Mutating a minibinder against a Glassbacteria protein

The target, a pyridoxamine 5'-phosphate oxidase putative domain-containing protein from Candidatus Glassbacteria: METAKEINAMCKEVLAGAEWASIVTIDRGAPHLVATWGQYVTVYDDKTLLIPAGGYHRTAINLKSNPEMQLFAVSRKVKRPDGSIGQGCLIYGKGAVQTRGKFAGEIKKKYPWARGALVVKVKKVEIQL

The starting binder, 63 residues long: QSNIKVSFEFNIADKKPMAKKFKKMIQFFKDALASGKLTPRQVANIEFQLELHQKGLEQLLSQ

The two are predicted to dock like this:
């Protein structure tokens, strides 16, 4: 299984082709799930993802208590090395919902309905398929 | 032990398209597990995603 300490080329390809991403935060010791359309996940740089936050109020609270989070994305368009179709990427990071600042500003330009940006500082990436 | 609590927040809420995507992802994870090509760690990660999506779909449809 391929792993990296930042968003690598394969993970960028998965994110670019993903229709869906699941995001897990910790709510008092239990997993809390939100989701977004894959096209909303922006790779700002190799260690930073931006996702528009329309709501994500519980998610923001969870991340203040425990910033650890996971993002799982799957693309059905990416070929694996063995020729099979479909690839997944599990991203571990620390997140925060930022309603002000440059990241929030960039997201609001692209998605005016957003109240801010879920900013993910990537710690590790695992290729899943 | 199934101690996963799932609640939902969506950036754009439309229950029909969301349920359809959950069902597609559930089937994709099942197919991946059935392939026999995953490492033990990949199996653990995909099983977790499958359970999350199954509970998520149940919760979405119960609203």
């Amino acid at each position: 299984m391929e792993t990296a300490k930042e968003i690598n080329a394969m993970c960028k390809e998965v994110l670019a082709g993903a229709e869906w991403a699941s995001i897990v935060t910790i709510d008092r010791g239990a997993p809390h799930l939100v989701a977004t359309w894959g096209q909303y996940v922006t790779v700002y740089d190799d260690k930073t993802l931006l996702i528009p936050a329309g709501g994500y109020h519980r998610t923001a609270i969870n991340l203040k208590s425990n910033p650890e989070m996971q993002l799982f994305a799957v693309s059905r368009k990416v070929k694996r090395p063995d020729g099979s179709i479909g690839q997944g990427c599990l991203i571990y990071g620390k997140g925060a919902v930022q309603t002000r600042g440059k990241f929030a500003g960039e997201i609001k330009k692209k998605y005016p309905w957003a109240r801010g940006a879920l900013v993910v500082k990537v710690k590790k990436v695992e290729i899943q398929l | 032990q199934s101690n996963i609590k799932v609640s939902f927040e969506f950036n754009i809420a439309d229950k029909k398209p969301m349920a359809k995507k959950f069902k597609k992802m559930i089937q994709f994870f099942k197919d991946a597990l059935a392939s026999g090509k995953l490492t033990p760690r990949q199996v653990a990660n995909i099983e977790f995603q499958l359970e999350l999506h199954q509970k998520g779909l149940e919760q979405l449809l119960s609203q």

The site runs across the target's strands, taking in W20, L33, W37 and F72, and extends to the loop around Y56 and both ends of the chain. The binder meets it with a short strand and two helices. All structures and binding outcomes here come from computation, not from measurement. Each mutant is built on the best design so far and compared with it, and mutations always refer to the binder.

In the binder's first helix, F28 rests against the target's V74, R76, G86 and L129. In its second, L52 covers the target's P31. What is the effect of F28Y/L52D on binding?

Prediction: strongly negative. The binder no longer settles into a credible pose. Both mutations bring polar groups to largely nonpolar contacts, and either could be responsible.

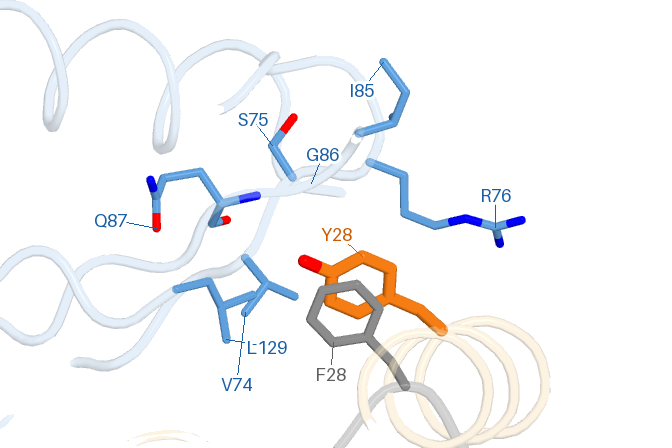
F28Y near the target's V74, R76 and L129, with the old side chain gray, the new one orange and target residues blue. The close-ups each come from a single predicted structure, whose polar contacts are dashed; the description keeps to bonds found in a majority of the models.

K21, in the first helix, forms a salt bridge with the target's E19 and lies along its W20 and W37, while nearby F29 touches target F72. Which binds more tightly, K21L/F29M or the best design so far?

Prediction: neither, so the mutant is set aside. Leucine loses the salt bridge but keeps the tryptophan contacts, and methionine still reaches F72. Nonpolar contact seems an adequate substitute.

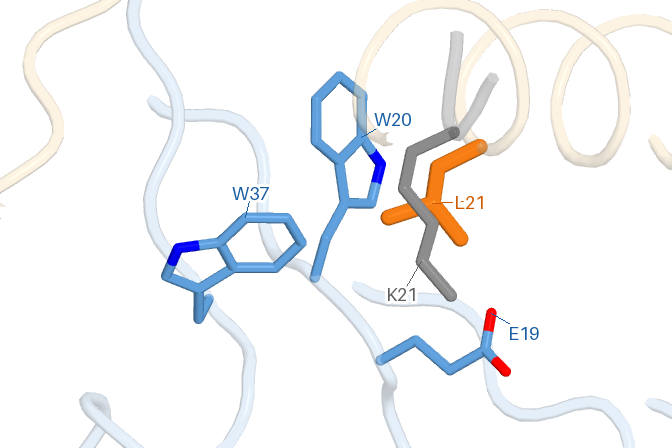
K21L with the target's E19, W20 and W37.

A32, in the first helix, only grazes the target's L129, and I46, in the second, sits against target F72. Does A32L/I46L compromise recognition?

Prediction: yes, recognition suffers. L32 makes fuller contact with L129, but L46 only brushes F72. The loss may outweigh the gain, though the two mutations cannot be separated.

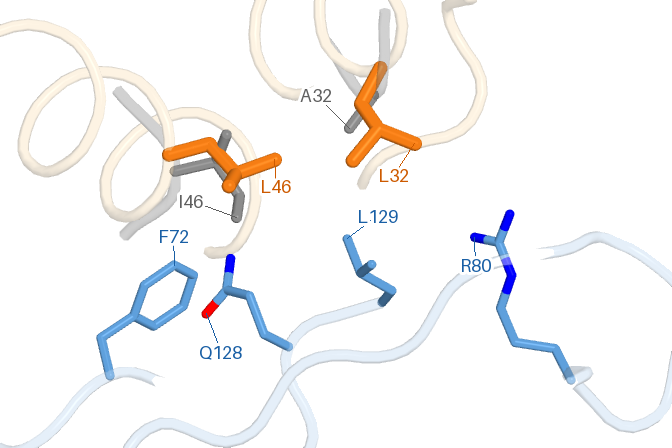
A32L/I46L with the target's F72, Q128 and L129.

The strand residue F8 leans on the target's L33, and F29 on its F72. Is F8E/F29D tolerated without loss of affinity?

Prediction: no, affinity drops. E8 finds no lasting partner, and D29 hardly reaches F72. Carboxylates are probably poor replacements for rings facing these oily side chains.

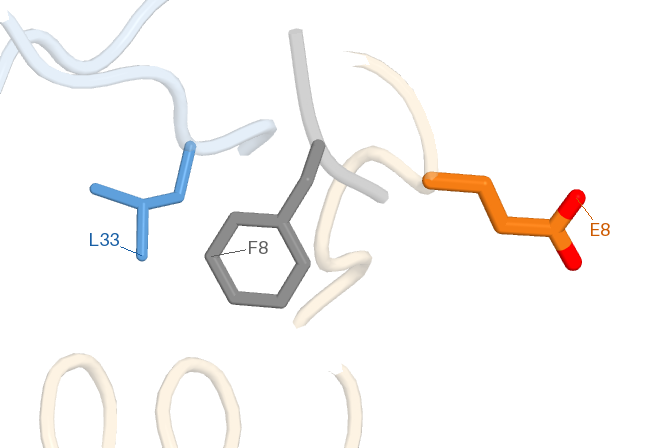
F8E with the target's L33.

L52 lies over the target's P31. What does L52M alone do to the bound state?

Prediction: the bound state is destabilised. Methionine keeps P31 and adds the target's V24 and L33, while binder F22 loses its contact with L33. The longer chain may crowd its neighbour, so touching more residues need not help.

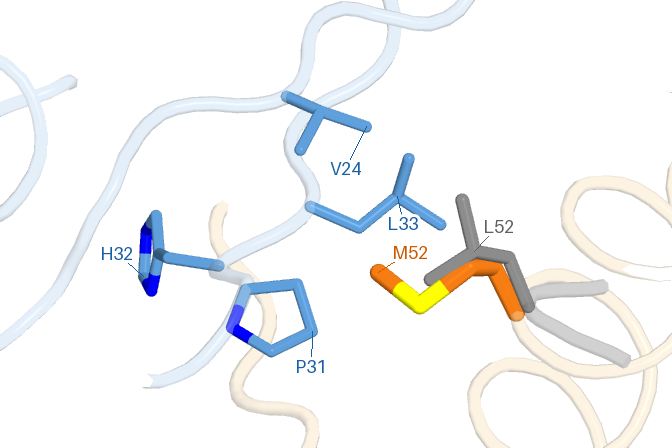
L52M with the target's V24, P31 and L33.

R41, in the second helix, forms a salt bridge with the target's E126, hydrogen-bonds to its Y92 and touches its M1, though it also sits near the target's positively charged K124. How does R41F affect binding?

Prediction: negatively. Phenylalanine still touches M1 and E126 but supplies neither polar bond. Those bonds appear to be worth more than relief from the like charge.

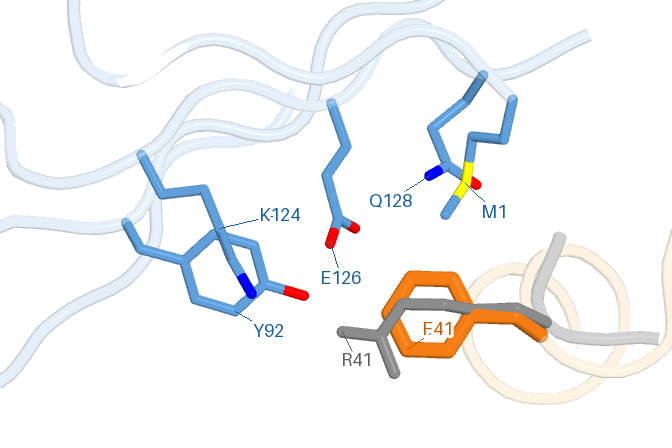
R41F with the target's M1, Y92, K124 and E126.

On the strand, S7 hydrogen-bonds to the target's H32. Which binds more tightly, S7H or the best design so far?

Prediction: the best design so far. Histidine lies against H32 and gains a backbone hydrogen bond with the target's L33, but the bond to H32 disappears. The ring may be too bulky here.

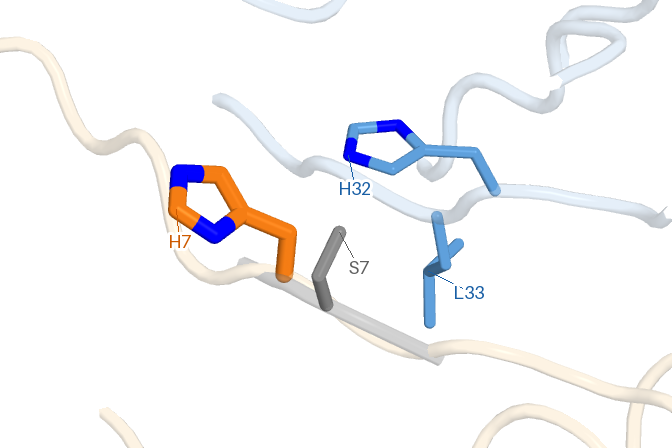
S7H with the target's H32 and L33.

S7T changes the same serine, the partner of target H32, by just a methyl group. Does it compromise recognition?

Prediction: yes. Threonine keeps the H32 bond and adds the backbone bond to L33, although binder F22 loses touch with L33. The contacts offer no clear explanation, but both replacements are larger than serine, so space may be tight.

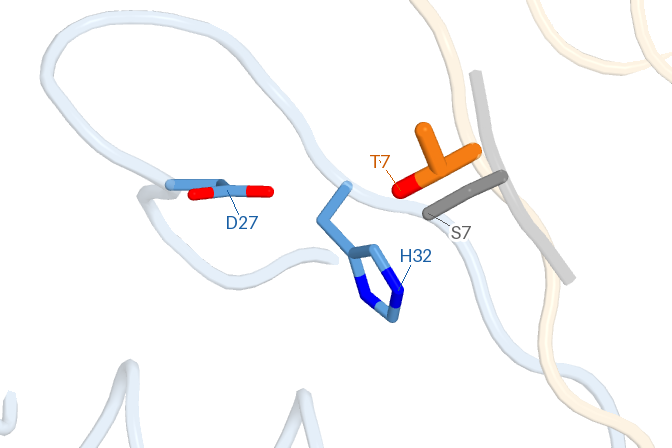
S7T with the target's D27 and H32.

F10, on the strand, has no consistent target contact. Q49, in the second helix, hydrogen-bonds to the target's S22 and touches its F72. Is F10S/Q49F tolerated without loss of affinity?

Prediction: yes, affinity even improves, and both mutations are carried forward. F49 nestles among the target's S22, V24, F72 and L90, binder H53 takes over the bond to S22, and S10 skims target A35 and Y56. A ring plausibly suits this mostly hydrophobic patch, but either mutation could account for the gain.

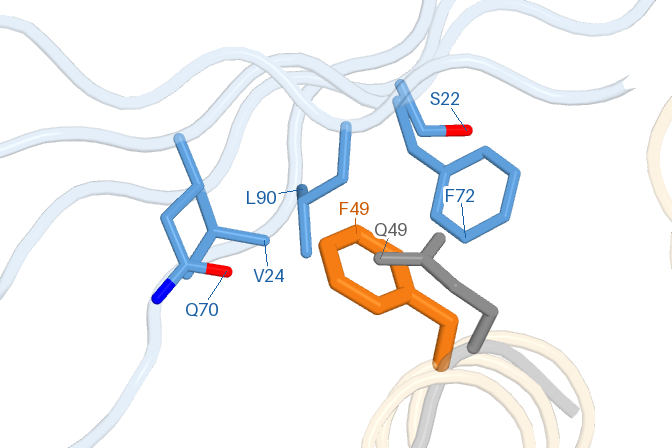
Q49F with the target's S22, V24, F72 and L90.

T39, in the loop between the helices, just brushes the target's M1, and L52 still covers its P31. What does T39E/L52R do to the bound state?

Prediction: it is greatly destabilised, even though E39 hydrogen-bonds to the M1 backbone and R52 still touches P31. As with L52D, a charge in nonpolar surroundings is the likely problem, though neither charge is tested alone.

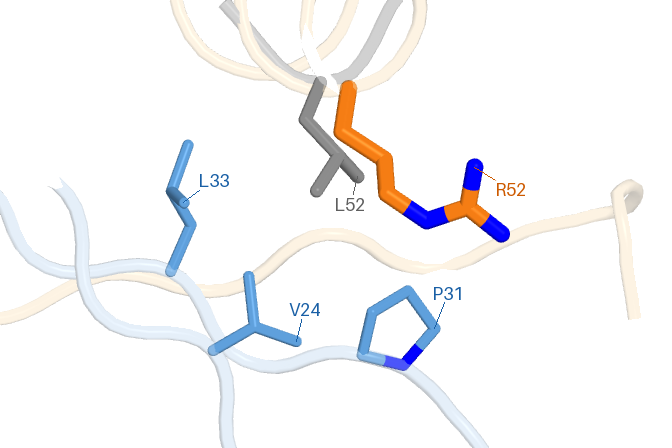
L52R with the target's V24, P31 and L33.

K21 now lies against the target's W20 and W37 without its salt bridge. What is the effect of K21G on binding?

Prediction: positive, and G21 stays. Glycine scarcely touches W20, but binder N11 gains a backbone hydrogen bond with target A35 and contact with T36, and binder I12 reaches W20. Removing the side chain may let that loop settle closer.

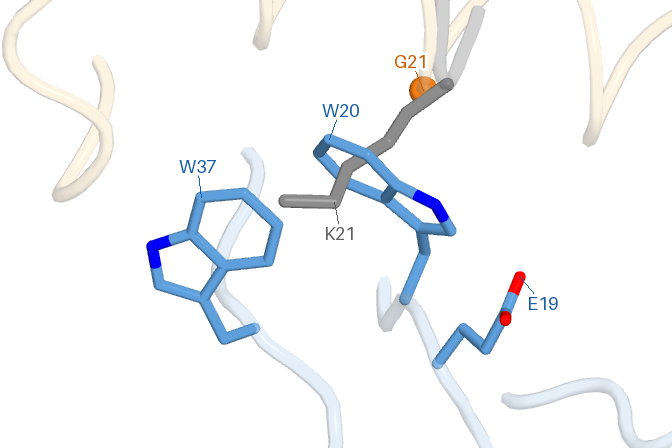
K21G with the target's E19, W20 and W37.

G21 makes little contact, while K24, a helical turn away, pairs with the target's E19. Which binds more tightly, G21E/K24E or the best design so far?

Prediction: they look equivalent, so the mutant is not kept. Both glutamates form salt bridges with the target's R76, and E21 touches its W20 and W37, but binder N11 loses its hold on target A35 and T36. Gains and losses may cancel.

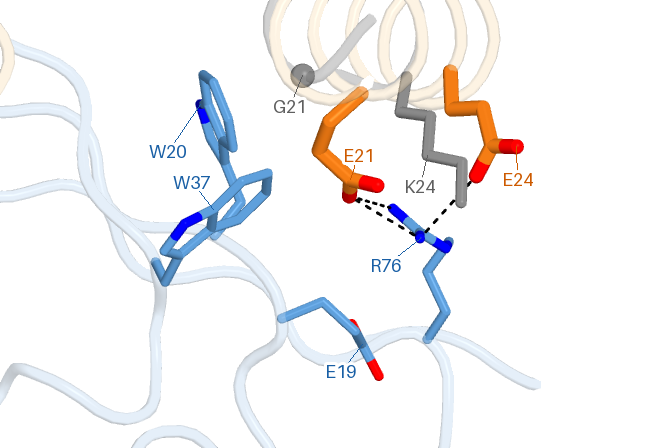
G21E/K24E with the target's E19, W20, W37 and R76.

The strand residue E9 touches the target's H32, V34 and Y56, hydrogen-bonds to its H57 to T59 stretch, and pairs backbone to backbone with its L33. Does E9P compromise recognition?

Prediction: yes. Proline makes no lasting contact, the pose shifts, and binder N11 loses its bonds to target A35 and T36. With a constrained backbone and no amide hydrogen, proline probably disrupts the strand.

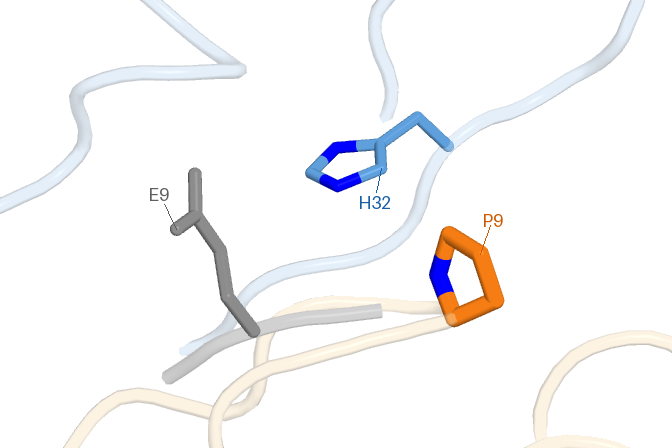
E9P with the target's H32, the old binder overlaid on the new pose.

L38, in the loop between the helices, touches the target's L129. Is L38F tolerated without loss of affinity?

Prediction: no, affinity falls. The ring keeps the L129 contact, but binder N11 and I12 lose contacts with target A35 and T36. Extra bulk might nudge the whole binder, though nothing local explains the result.

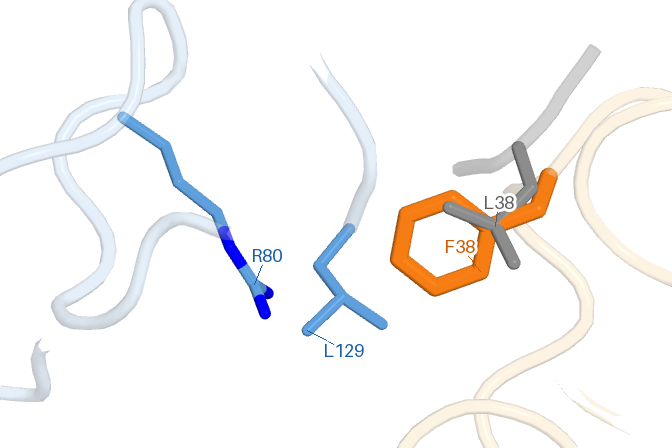
L38F with the target's R80 and L129.

Q27, in the first helix, makes only glancing contact with the target's R76. How does Q27L affect the bound state?

Prediction: it destabilises it. Leucine finds no stable partner, and binder N11 loses its bonds to target A35 and T36, although binder D31 gains a salt bridge with target R80. Why the effect travels so far is unclear.

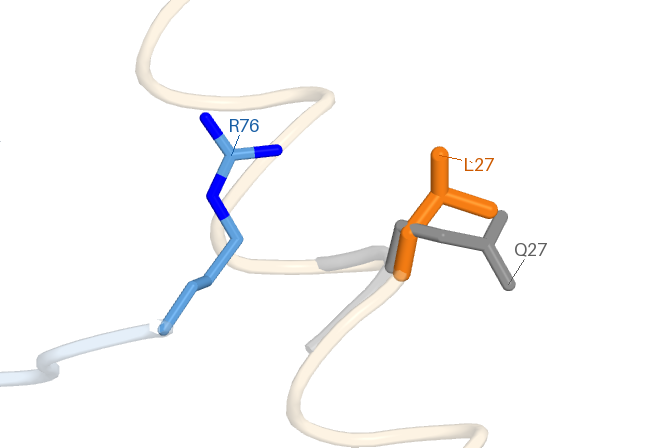
Q27L with the target's R76.

R41 still bonds to the target's E126 and Y92 and touches its M1. What is the effect of R41F now that the design carries F10S/K21G/Q49F?

Prediction: negative. Phenylalanine retains only the M1 contact. The same result in two backgrounds supports the idea that this spot needs arginine's polar bonds.

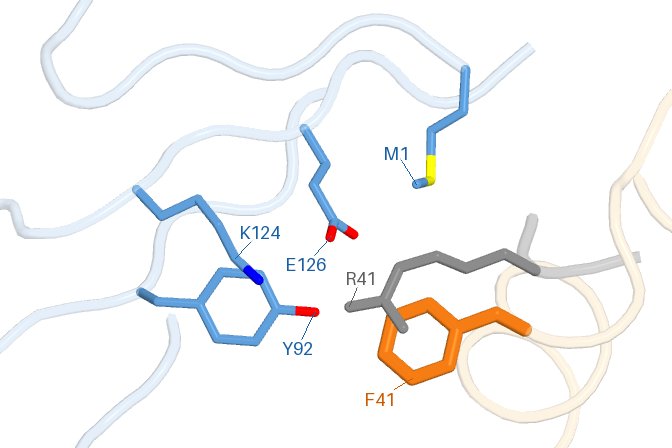
R41F with the target's M1, Y92, K124 and E126.

E9 still has its hydrogen bonds to the target's L33 and H57 to T59. Which binds more tightly, E9T or the best design so far?

Prediction: neither, and E9 remains. Threonine touches only the target's Y56, so the glutamate's network seems less important than it looks. Threonine is comfortable in strands, which suggests that proline's problem lies in its backbone.

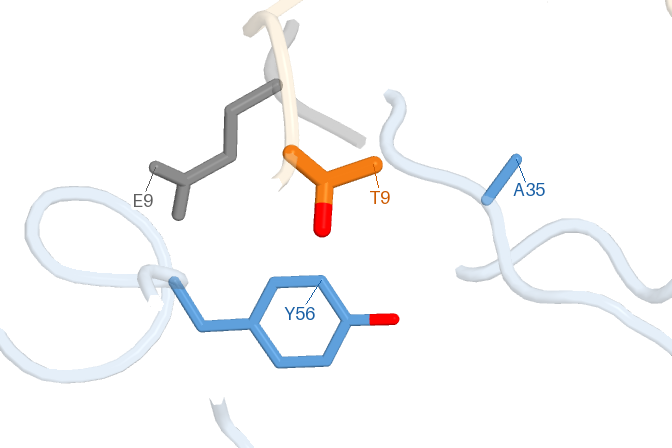
E9T with the target's A35 and Y56, the old binder overlaid on the new pose.

Q42, in the second helix, touches the target's M1 and Q128 and hydrogen-bonds to the backbone of its I127. Does Q42S compromise recognition?

Prediction: no, recognition improves, and S42 is kept. Serine bonds to the Q128 backbone instead, while binder T39 meets target M1 and binder K37 regains a salt bridge with target D82. The shorter side chain may allow a closer fit against the target's tail.

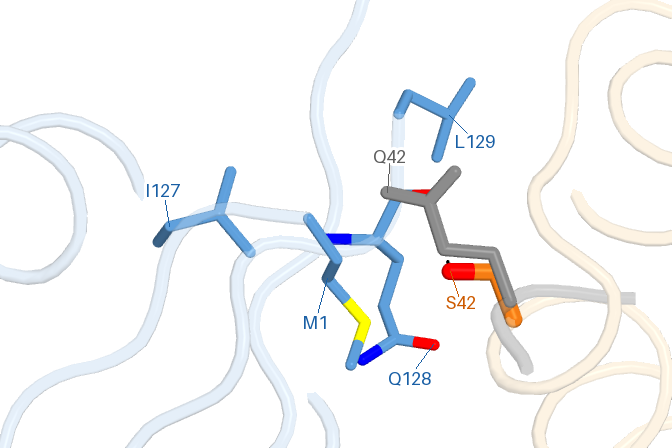
Q42S with the target's M1, I127, Q128 and L129.

F49 sits among the target's V24, F72 and L90. Is F49W tolerated without loss of affinity?

Prediction: yes, with affinity essentially unchanged, so F49 stays. Tryptophan keeps those contacts, extends to the target's S22 and L71, and hydrogen-bonds to its Q70. The patch seems to have room for a larger ring without rewarding it.

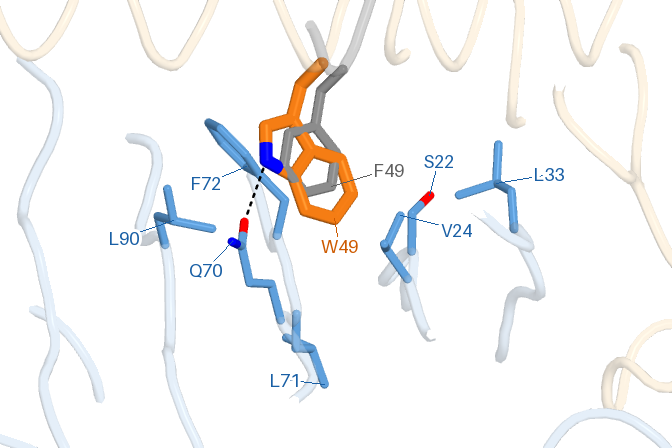
F49W with the target's S22, V24, Q70, F72 and L90.

The best design overall carries F10S/K21G/Q42S/Q49F and is predicted to bind far better than the start, with a confidently modelled interface: QSNIKVSFESNIADKKPMAKGFKKMIQFFKDALASGKLTPRSVANIEFFLELHQKGLEQLLSQ

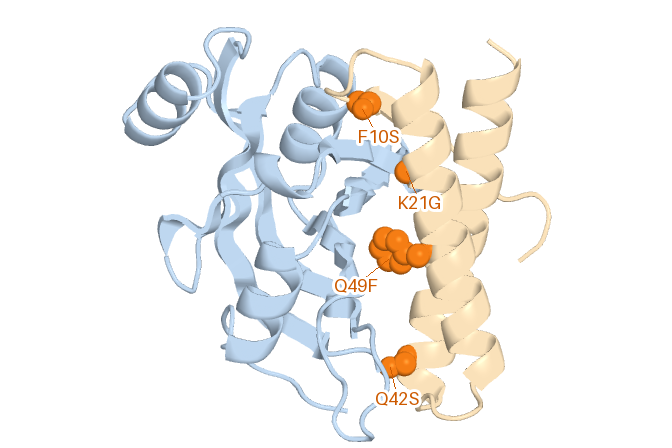
The final complex, with the target pale blue, the binder pale orange and the side chains that differ from the start as orange spheres.

So what does this target want? The predictions favor hydrophobic side chains over its strands: an aromatic ring at binder position 49 against target V24, F72 and L90, and leucine at 52 against target P31. Binder F8, F28, F29 and I46 complete that surface, though they are only tested in paired mutants.

Around the edges, the predictions favor R41 beside the target's E126 and Y92, a small hydrogen-bonding serine at 42, and glycine over lysine at 21. They also favor an intact strand along target H32 to A35, with serine at 7, glutamate or threonine at 9, and S10 leading into N11, which bonds to the target's T36 and Y56.

The changes to avoid, on these predictions, are charges on the hydrophobic face, proline in the strand, extra bulk at 7 or 38, methionine at 52, leucine at 27 and phenylalanine at 41.